Student: How can a nanobody grip bacterial ribosome-binding factor A at a site where greasy side chains lie among charges and exposed backbone? The sequences are:

Target: MNQRNHRLSELIYREIGSIILTEMRDPRFKDLTITGVKLNDDLSYAKVYFTIPDHTKIKETAKALNHAQGFFRSKIGERIDIKYIPQIKFYFDESQQNADKIEQIFREIHSEKLNS

Starting nanobody: EVQLQASGGGFVQPGGSLRLSCAASGYTSGIIAIGWFRQAPGKEREFVSAIVLSVGDTTYYADSVKGRFTISRDNSKNTVYLQMNSLRAEDTATYYCAPTNRVGNIRRVSAYAYWGQGTQVTVSS

Predicted structure:
């Protein structure tokens, strides 16, 4: 396990969340959740995963986040003491979608028992 | 798999102080902020304070507690505290802490999906 890779991804995760929460007022981000950050081996590239409740807005939200890539890199450079700021790209987190589906199925089973 | 445990409640006279703790069994990189909420019987759960877990630890307070309550975290960053000073009868409630990775309005109850057991604060004359 690369401790430096894990520390940097954790720092980027927290600062990306903080930047969106405290410095951005875009209504497309009001229900956004940052679910993880994954760095490549040479620490030049960070994949930032997100989810939103309204799945019809995934493409528009991803586009807005990625259009602001330079803003995020600039703010990270101000906040984290690192020599090279990685490239940043935002992706929808499909793993959360799968967990929600399983939870929904369990709720439907319980509801049917109570109503019948 | 973060479990947050609120503790430190009790009985206190008006004007008194209490310090609440919100401890995680392993704070993880999956948490952006921790919020304190409170609920009196027959009332809705309401926002009290929040701390954003980032460089600088940005903090937020409900207007009703601003200047009296202080949210902070320890050097290990495993525990968040709510220092409550100048307590009033209207501060009587069950206090809850909850984590969020949602970057929207952290003052809203809907931003928090997982609630632990609360700790009772009773301010009695």
């Amino acid at each position: 396990m690369n401790q430096r890779n894990h520390r940097l991804s954790e720092l980027i995760y927290r600062e990306i969340g903080s930047i969106i929460l405290t410095e951005m007022r875009d209504p497309r981000f009001k229900d956004l959740t940052i679910t993880g950050v994954k760095l490549n081996d040479d620490l030049s590239y960070a994949k930032v995963y997100f989810t939103i409740p309204d799945h019809t807005k995934i493409k528009e939200t991803a586009k807005a986040l990625n259009h602001a890539q330079g803003f995020f890199r600039s703010k990270i450079g101000e906040r984290i003491d690192i020599k090279y700021i990685p490239q940043i790209k935002f992706y929808f987190d499909e793993s959360q979608q799968n967990a929600d589906k399983i939870e929904q199925i369990f709720r439907e089973i319980h509801s049917e028992k109570l109503n019948s | 798999e973060v479990q947050l445990q609120a503790s430190g409640g009790g009985f206190v006279q008006p004007g008194g102080s209490l310090r609440l703790s919100c401890a995680a069994s392993g704070y993880t990189s999956g948490i952006i902020a921790i919020g304190w909420f409170r609920q009196a019987p027959g009332k809705e759960r309401e926002f009290v304070s929040a701390i954003v877990l980032s460089v600088g630890d940005t903090t937020y307070y409900a207007d009703s507690v601003k200047g009296r309550f202080t949210i902070s975290r320890d050097n290990s960053k495993n525990t968040v505290y709510l220092q409550m000073n100048s307590l009033r009868a209207e501060d009587t409630a069950t206090y809850y802490c909850a984590p969020t990775n949602r970057v929207g309005n952290i003052r809203r109850v809907s931003a928090y999906a997982y609630w632990g057991q609360g700790t009772q604060v009773t301010v009695s004359s």

Tutor: It has to cover nonpolar surface while giving any buried polar groups a partner. All structures and binding outcomes here are computational estimates, not measurements. Numbering is sequential along each chain, rather than by an antibody scheme. Substitutions are always in the binder, and the residues they touch belong to the target. Each trial is compared with the parent sequence, the best design so far.

Student: The first trial combines Ser29→Asn and Val103→Tyr. Ser29, in CDR1, rests against Glu10. Val103, in CDR3, contacts Gly17, Ile20 and Leu32, and shares a backbone hydrogen bond with Leu32.

Tutor: Computed binding goes down, and no reliable complex emerges. A rigid ring may fit that nonpolar patch poorly, though either substitution could be responsible.

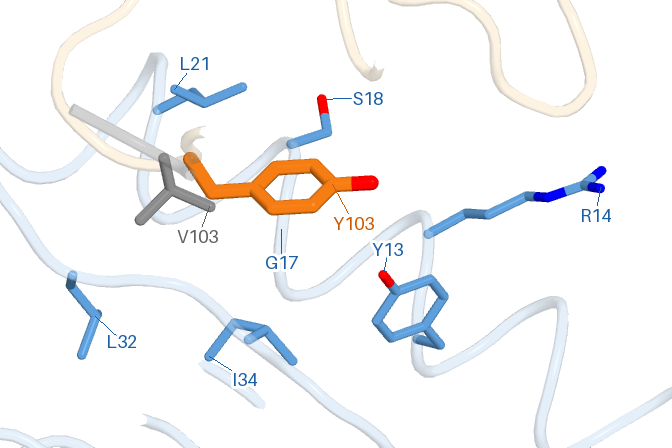
Val103→Tyr near target Gly17, Leu21 and Leu32, with the old side chain gray, the new one orange and the target blue. Throughout, dashed lines are the polar contacts of just the one model drawn; the text goes by what most predictions agree on, which may be fewer bonds.

Student: What about Ser29→Leu, again beside Glu10, with Arg102→Pro? Arg102, in CDR3, only grazes Asp31, Leu32 and Thr33.

Tutor: This is expected to be a weaker binder, with an uncertain placement. Proline could distort the loop between two residues that bond to the target's backbone.

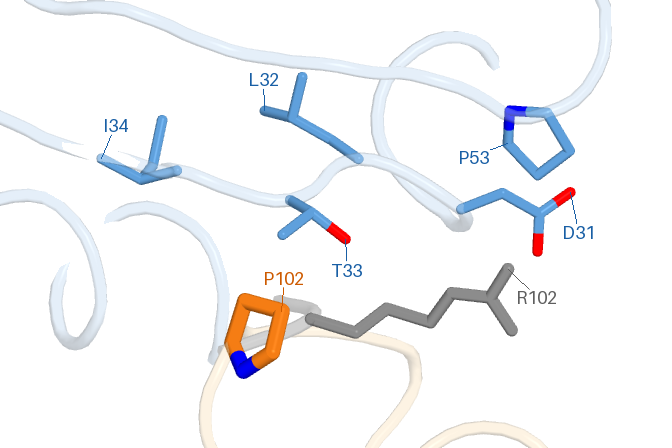
Arg102→Pro near target Asp31, Leu32 and Thr33.

Student: Next, Val103→Arg alters the contact with Ile20 and Leu32, while Arg108→Tyr replaces a CDR3 residue with no lasting partner.

Tutor: The prediction scores below the parent sequence and gives no dependable pose. Burying a charge among nonpolar side chains is a plausible cost.

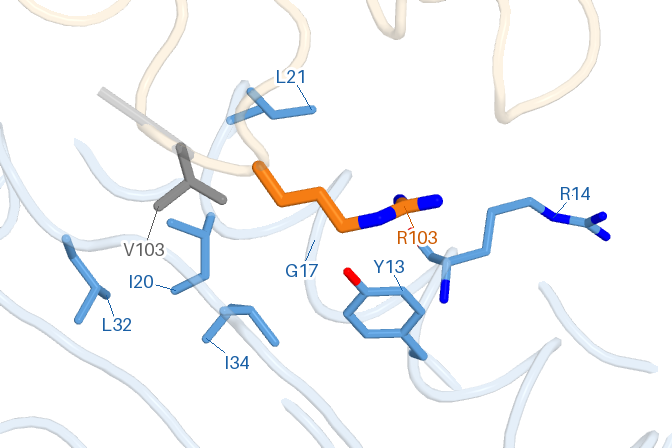
Val103→Arg near target Ile20, Leu21 and Leu32.

Student: And Ile31→Trp with Asn105→Tyr? Ile31, in CDR1, brushes Tyr13 and Arg14; Asn105, in CDR3, brushes target Lys30.

Tutor: Computed binding falls, and the arrangement is unresolved. Such faint original contacts do not explain why.

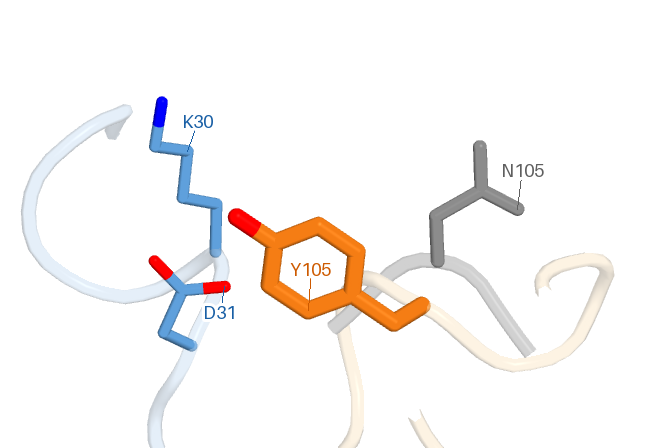
Asn105→Tyr, overlaid on the parent pose, near target Lys30 and Asp31.

Student: In CDR2, Val52 lies against Ser18 and Leu21, and Ser54 hydrogen-bonds to Ser18. How do Val52→Ile and Ser54→Asp fare?

Tutor: They are expected to make a weaker binder, with no clear docking position. Both add bulk against the helix, and aspartate may be repelled by target Glu15.

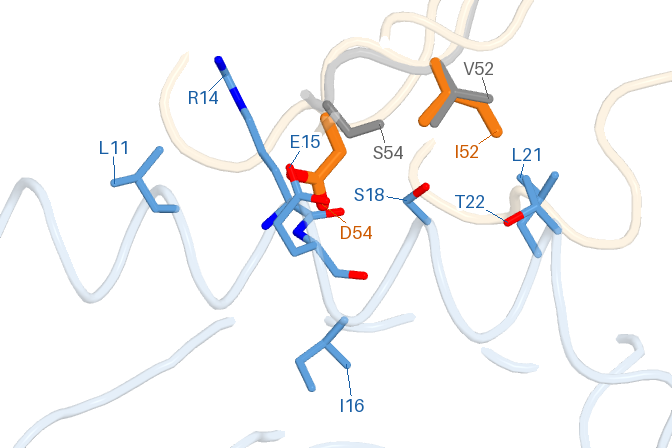
Val52→Ile and Ser54→Asp, overlaid on the parent pose, near target Glu15, Ser18 and Leu21.

Student: Then come Gly30→Tyr and Leu53→Asp. Gly30, in CDR1, bonds through its backbone to Tyr13; Leu53, in CDR2, skims Arg14.

Tutor: Computed binding drops, without a trustworthy pose. Aspartate might seem to suit arginine, but any benefit could be outweighed by lost leucine packing or an awkward ring at position 30.

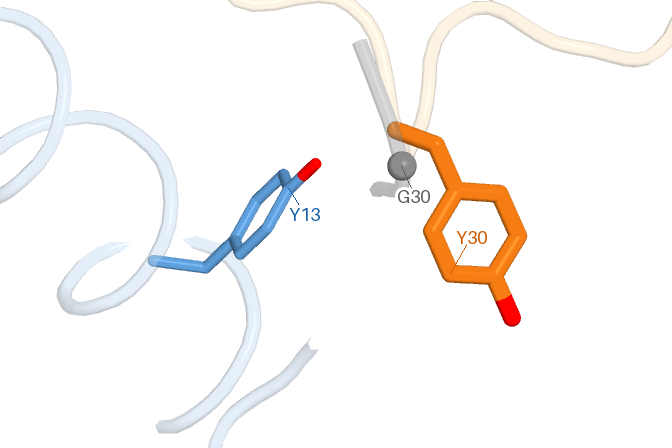
Gly30→Tyr near target Tyr13.

Student: Suppose Ile31→Gln, at the light contact with Tyr13 and Arg14, accompanies Val103→Glu, beside Ile20 and Leu32?

Tutor: That model scores below the parent sequence and has no settled orientation. Like arginine, glutamate may lose favorable contact with water on entering the nonpolar patch.

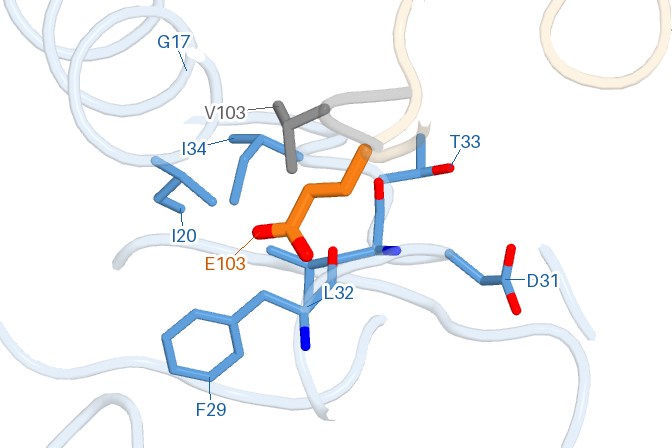
Val103→Glu, overlaid on the parent pose, near target Gly17, Ile20 and Leu32.

Student: What of Thr58→Ala and Asn105→Ile? Thr58, in CDR2, leans on Thr22, and Asn105 just reaches target Lys30.

Tutor: A weaker binder is expected, its position uncertain. Alanine may give up the Thr22 contact, while isoleucine brings a greasy group near charged residues.

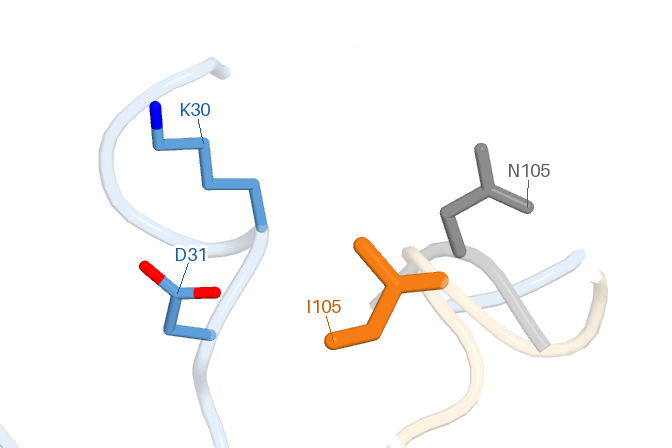
Asn105→Ile, overlaid on the parent pose, near target Lys30 and Asp31.

Student: Now take Ser54→Thr, at the Ser18 hydrogen bond, with Ile106→Lys, where CDR3 covers Leu21.

Tutor: Down goes computed binding, with no credible complex. Threonine keeps a hydroxyl, but its branch may crowd the helix, and lysine is probably a poorer partner for leucine.

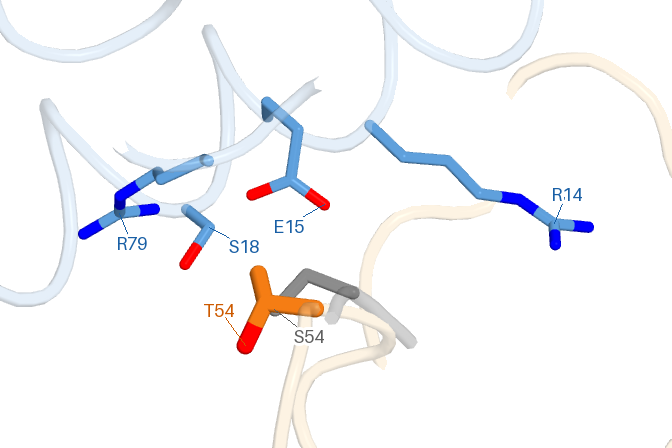
Ser54→Thr, overlaid on the parent pose, near target Arg14, Glu15 and Ser18.

Student: Does Ser29→Arg, beside Glu10, help when joined by Gly104→Ala? That CDR3 glycine lightly touches target Leu21, Phe29, Lys30 and Leu32.

Tutor: The pair scores below the parent sequence in prediction. With the pose uncertain, nothing supports a salt bridge to Glu10. The loop may also need glycine's flexibility.

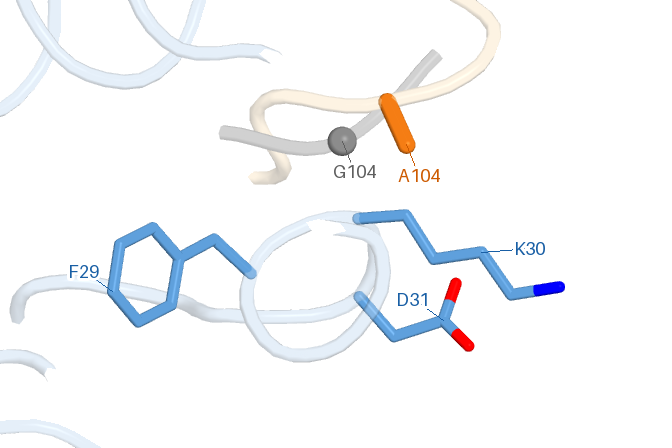
Gly104→Ala near target Phe29, Lys30 and Asp31.

Student: Consider Val52→Thr, against Ser18 and Leu21, with Asn101→Leu. Asn101, in CDR3, contacts Thr33 and pairs backbones with Ile34.

Tutor: Computed binding declines, and the placement is unreliable. Threonine adds polarity beside a leucine, while position 101 loses an amide that could bond to the target's strand.

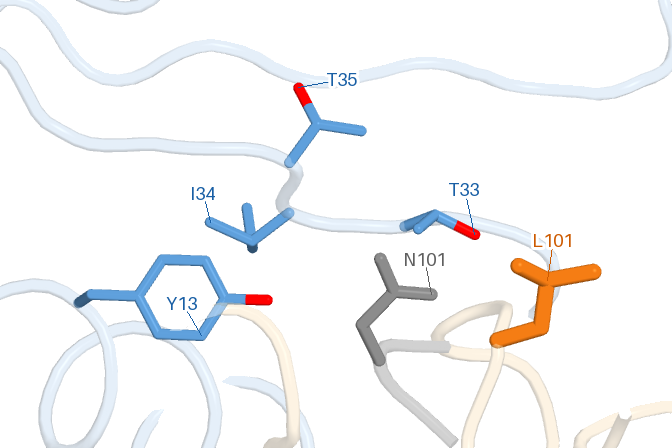
Asn101→Leu, overlaid on the parent pose, near target Tyr13, Thr33 and Ile34.

Student: How about Ser54→Gly with Val103→Met? Serine supplies the Ser18 hydrogen bond, and valine contacts Gly17, Ile20 and Leu32.

Tutor: Computed binding goes up sharply, and this becomes the parent sequence. Met103 keeps valine's contacts, including the backbone bond, and adds Leu21. Gly54 gives up the Ser18 bond and merely grazes Arg14 and Glu15, but binder Val52 now reaches Thr22, and Leu53 settles against Arg14. Flexible, nonpolar methionine probably fills the patch better, while glycine may let CDR2 sit closer. Their contributions cannot be separated.

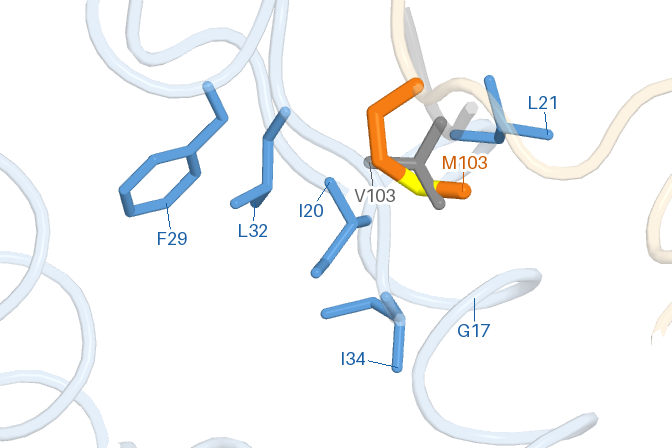
Val103→Met near target Gly17, Ile20, Leu21 and Leu32.

Student: From there, what do Ile32→Tyr and Asn101→Gly do? Binder Ile32, in CDR1, lies on Tyr13 and Gly17. Asn101 now hydrogen-bonds to Tyr13 and contacts Thr33.

Tutor: The variant is expected to be a much weaker binder, with no convincing pose. Tyrosine may be too large against the helix, and glycine has no side chain to bond with Tyr13.

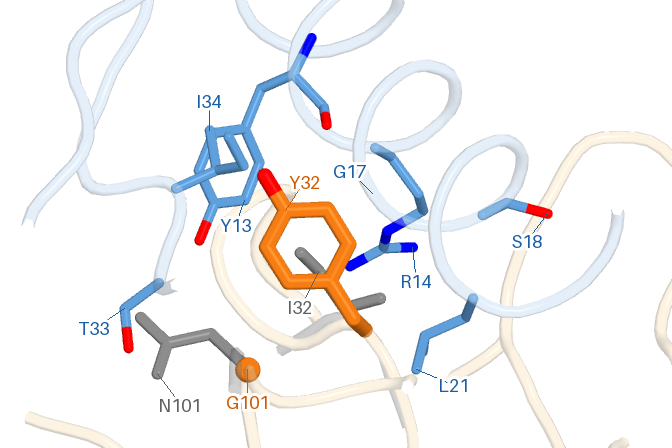
Ile32→Tyr and Asn101→Gly, overlaid on the parent pose, near target Tyr13, Gly17 and Thr33.

Student: And Tyr27→Leu, where CDR1 brushes Glu10, together with Asn101→Trp, at the contact with Tyr13 and Thr33?

Tutor: This prediction scores far below the parent sequence, leaving the complex poorly defined. Tryptophan probably cannot reproduce the compact amide's hydrogen bonding, though Leu27 could contribute too.

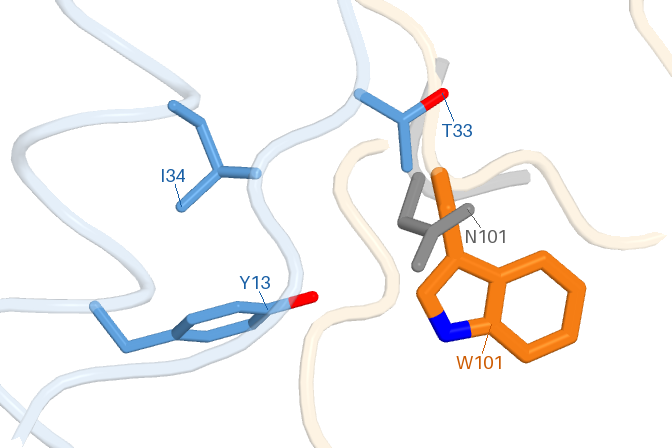
Asn101→Trp, overlaid on the parent pose, near target Tyr13, Thr33 and Ile34.

Student: Next are Gly30→Lys and Val55→Ser. Gly30's backbone bonds to Tyr13. Val55, in CDR2, rests against Glu15 and Arg79, with a backbone bond to Glu15.

Tutor: A stronger binder is expected, and both substitutions are carried forward. Binder Lys30 lies against Tyr13, perhaps because its flexible chain adapts where a ring might not. Ser55 keeps the Glu15 backbone bond and the Arg79 contact, and adds a hydrogen bond to Arg79's backbone. A hydroxyl plausibly suits this polar corner, though neither change is tried alone.

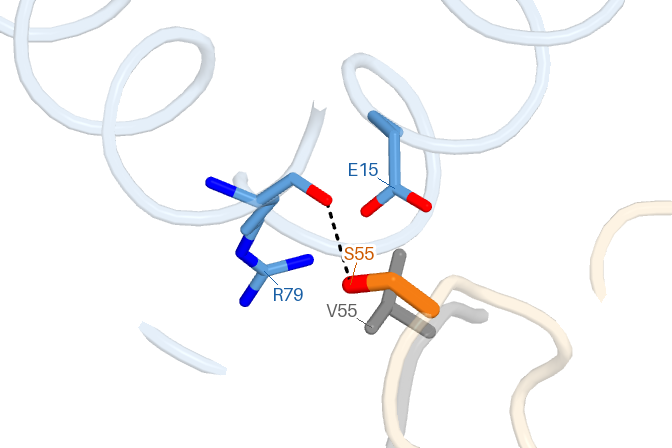
Val55→Ser near target Glu15 and Arg79.

Student: What happens with Tyr27→Asn and Asn105→Asp? Neither old residue has a consistent target contact in this parent sequence.

Tutor: Computed binding rises, so both are kept. Neither new residue holds a steady contact either, leaving the gain unexplained by the interface. Loop shape or overall charge might matter.

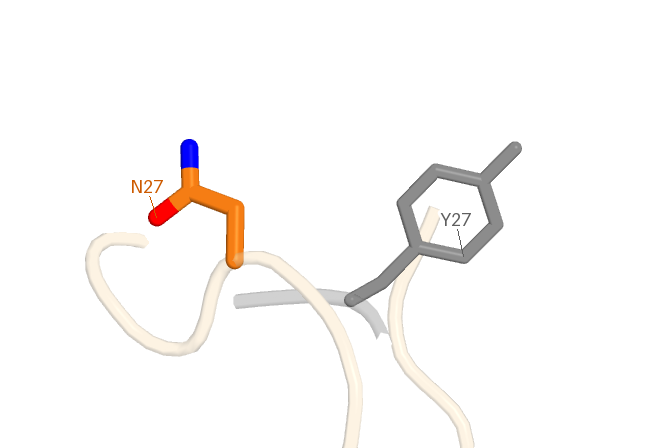
Tyr27→Asn, with the old binder overlaid on the new pose and no target residue close enough to draw.

Student: What about Gly54→Arg with Asn101→His? Gly54 skims Arg14 and Glu15, while Asn101 hydrogen-bonds to Tyr13 and the backbone of Ile34.

Tutor: Computed binding goes down steeply, and no pose is dependable. Arginine may crowd CDR2 or repel Arg14, and histidine may miss asparagine's bonding geometry.

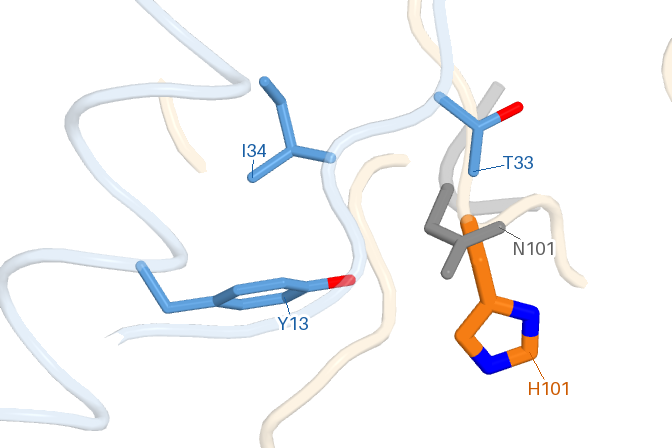
Asn101→His, overlaid on the parent pose, near target Tyr13, Thr33 and Ile34.

Student: Which design is best overall?

Tutor: The one carrying Tyr27→Asn, Gly30→Lys, Ser54→Gly, Val55→Ser, Val103→Met and Asn105→Asp. It is expected to be a much stronger binder than the start, and its interface is confidently modelled.

Final nanobody: EVQLQASGGGFVQPGGSLRLSCAASGNTSKIIAIGWFRQAPGKEREFVSAIVLGSGDTTYYADSVKGRFTISRDNSKNTVYLQMNSLRAEDTATYYCAPTNRMGDIRRVSAYAYWGQGTQVTVSS

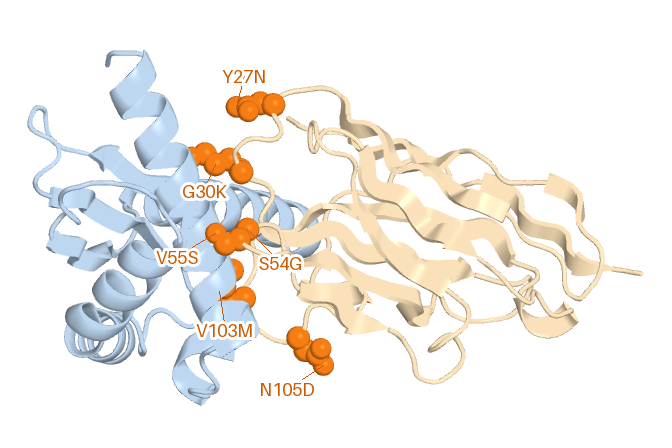
The final complex, with the target pale blue, the binder pale orange and the changed side chains as orange spheres.

Student: So what does this target want from a binder?

Tutor: The predictions favor a nonpolar center: flexible Met103 on target Gly17, Ile20, Leu21 and Leu32, supported by binder Ile32, Val52 and Ile106 along the helix.

Around it they favor well-placed hydrogen bonds. Asn101's amide reaches target Tyr13 and Ile34, and Ser55's hydroxyl reaches Glu15 and Arg79. The backbones of binder Met103 and Gly104 pair with target Leu32 and Lys30, while CDR1's backbone holds Tyr13 and Arg14. Binder Lys30 lies along Tyr13 and bonds to Thr35's backbone, and glycine at 54 leaves room beside the helix.

They disfavor designs with a charge or aromatic ring at 103, something larger than serine at 29 or 54, or a replacement for Asn101. Because every trial changes two positions, each of these preferences remains an inference.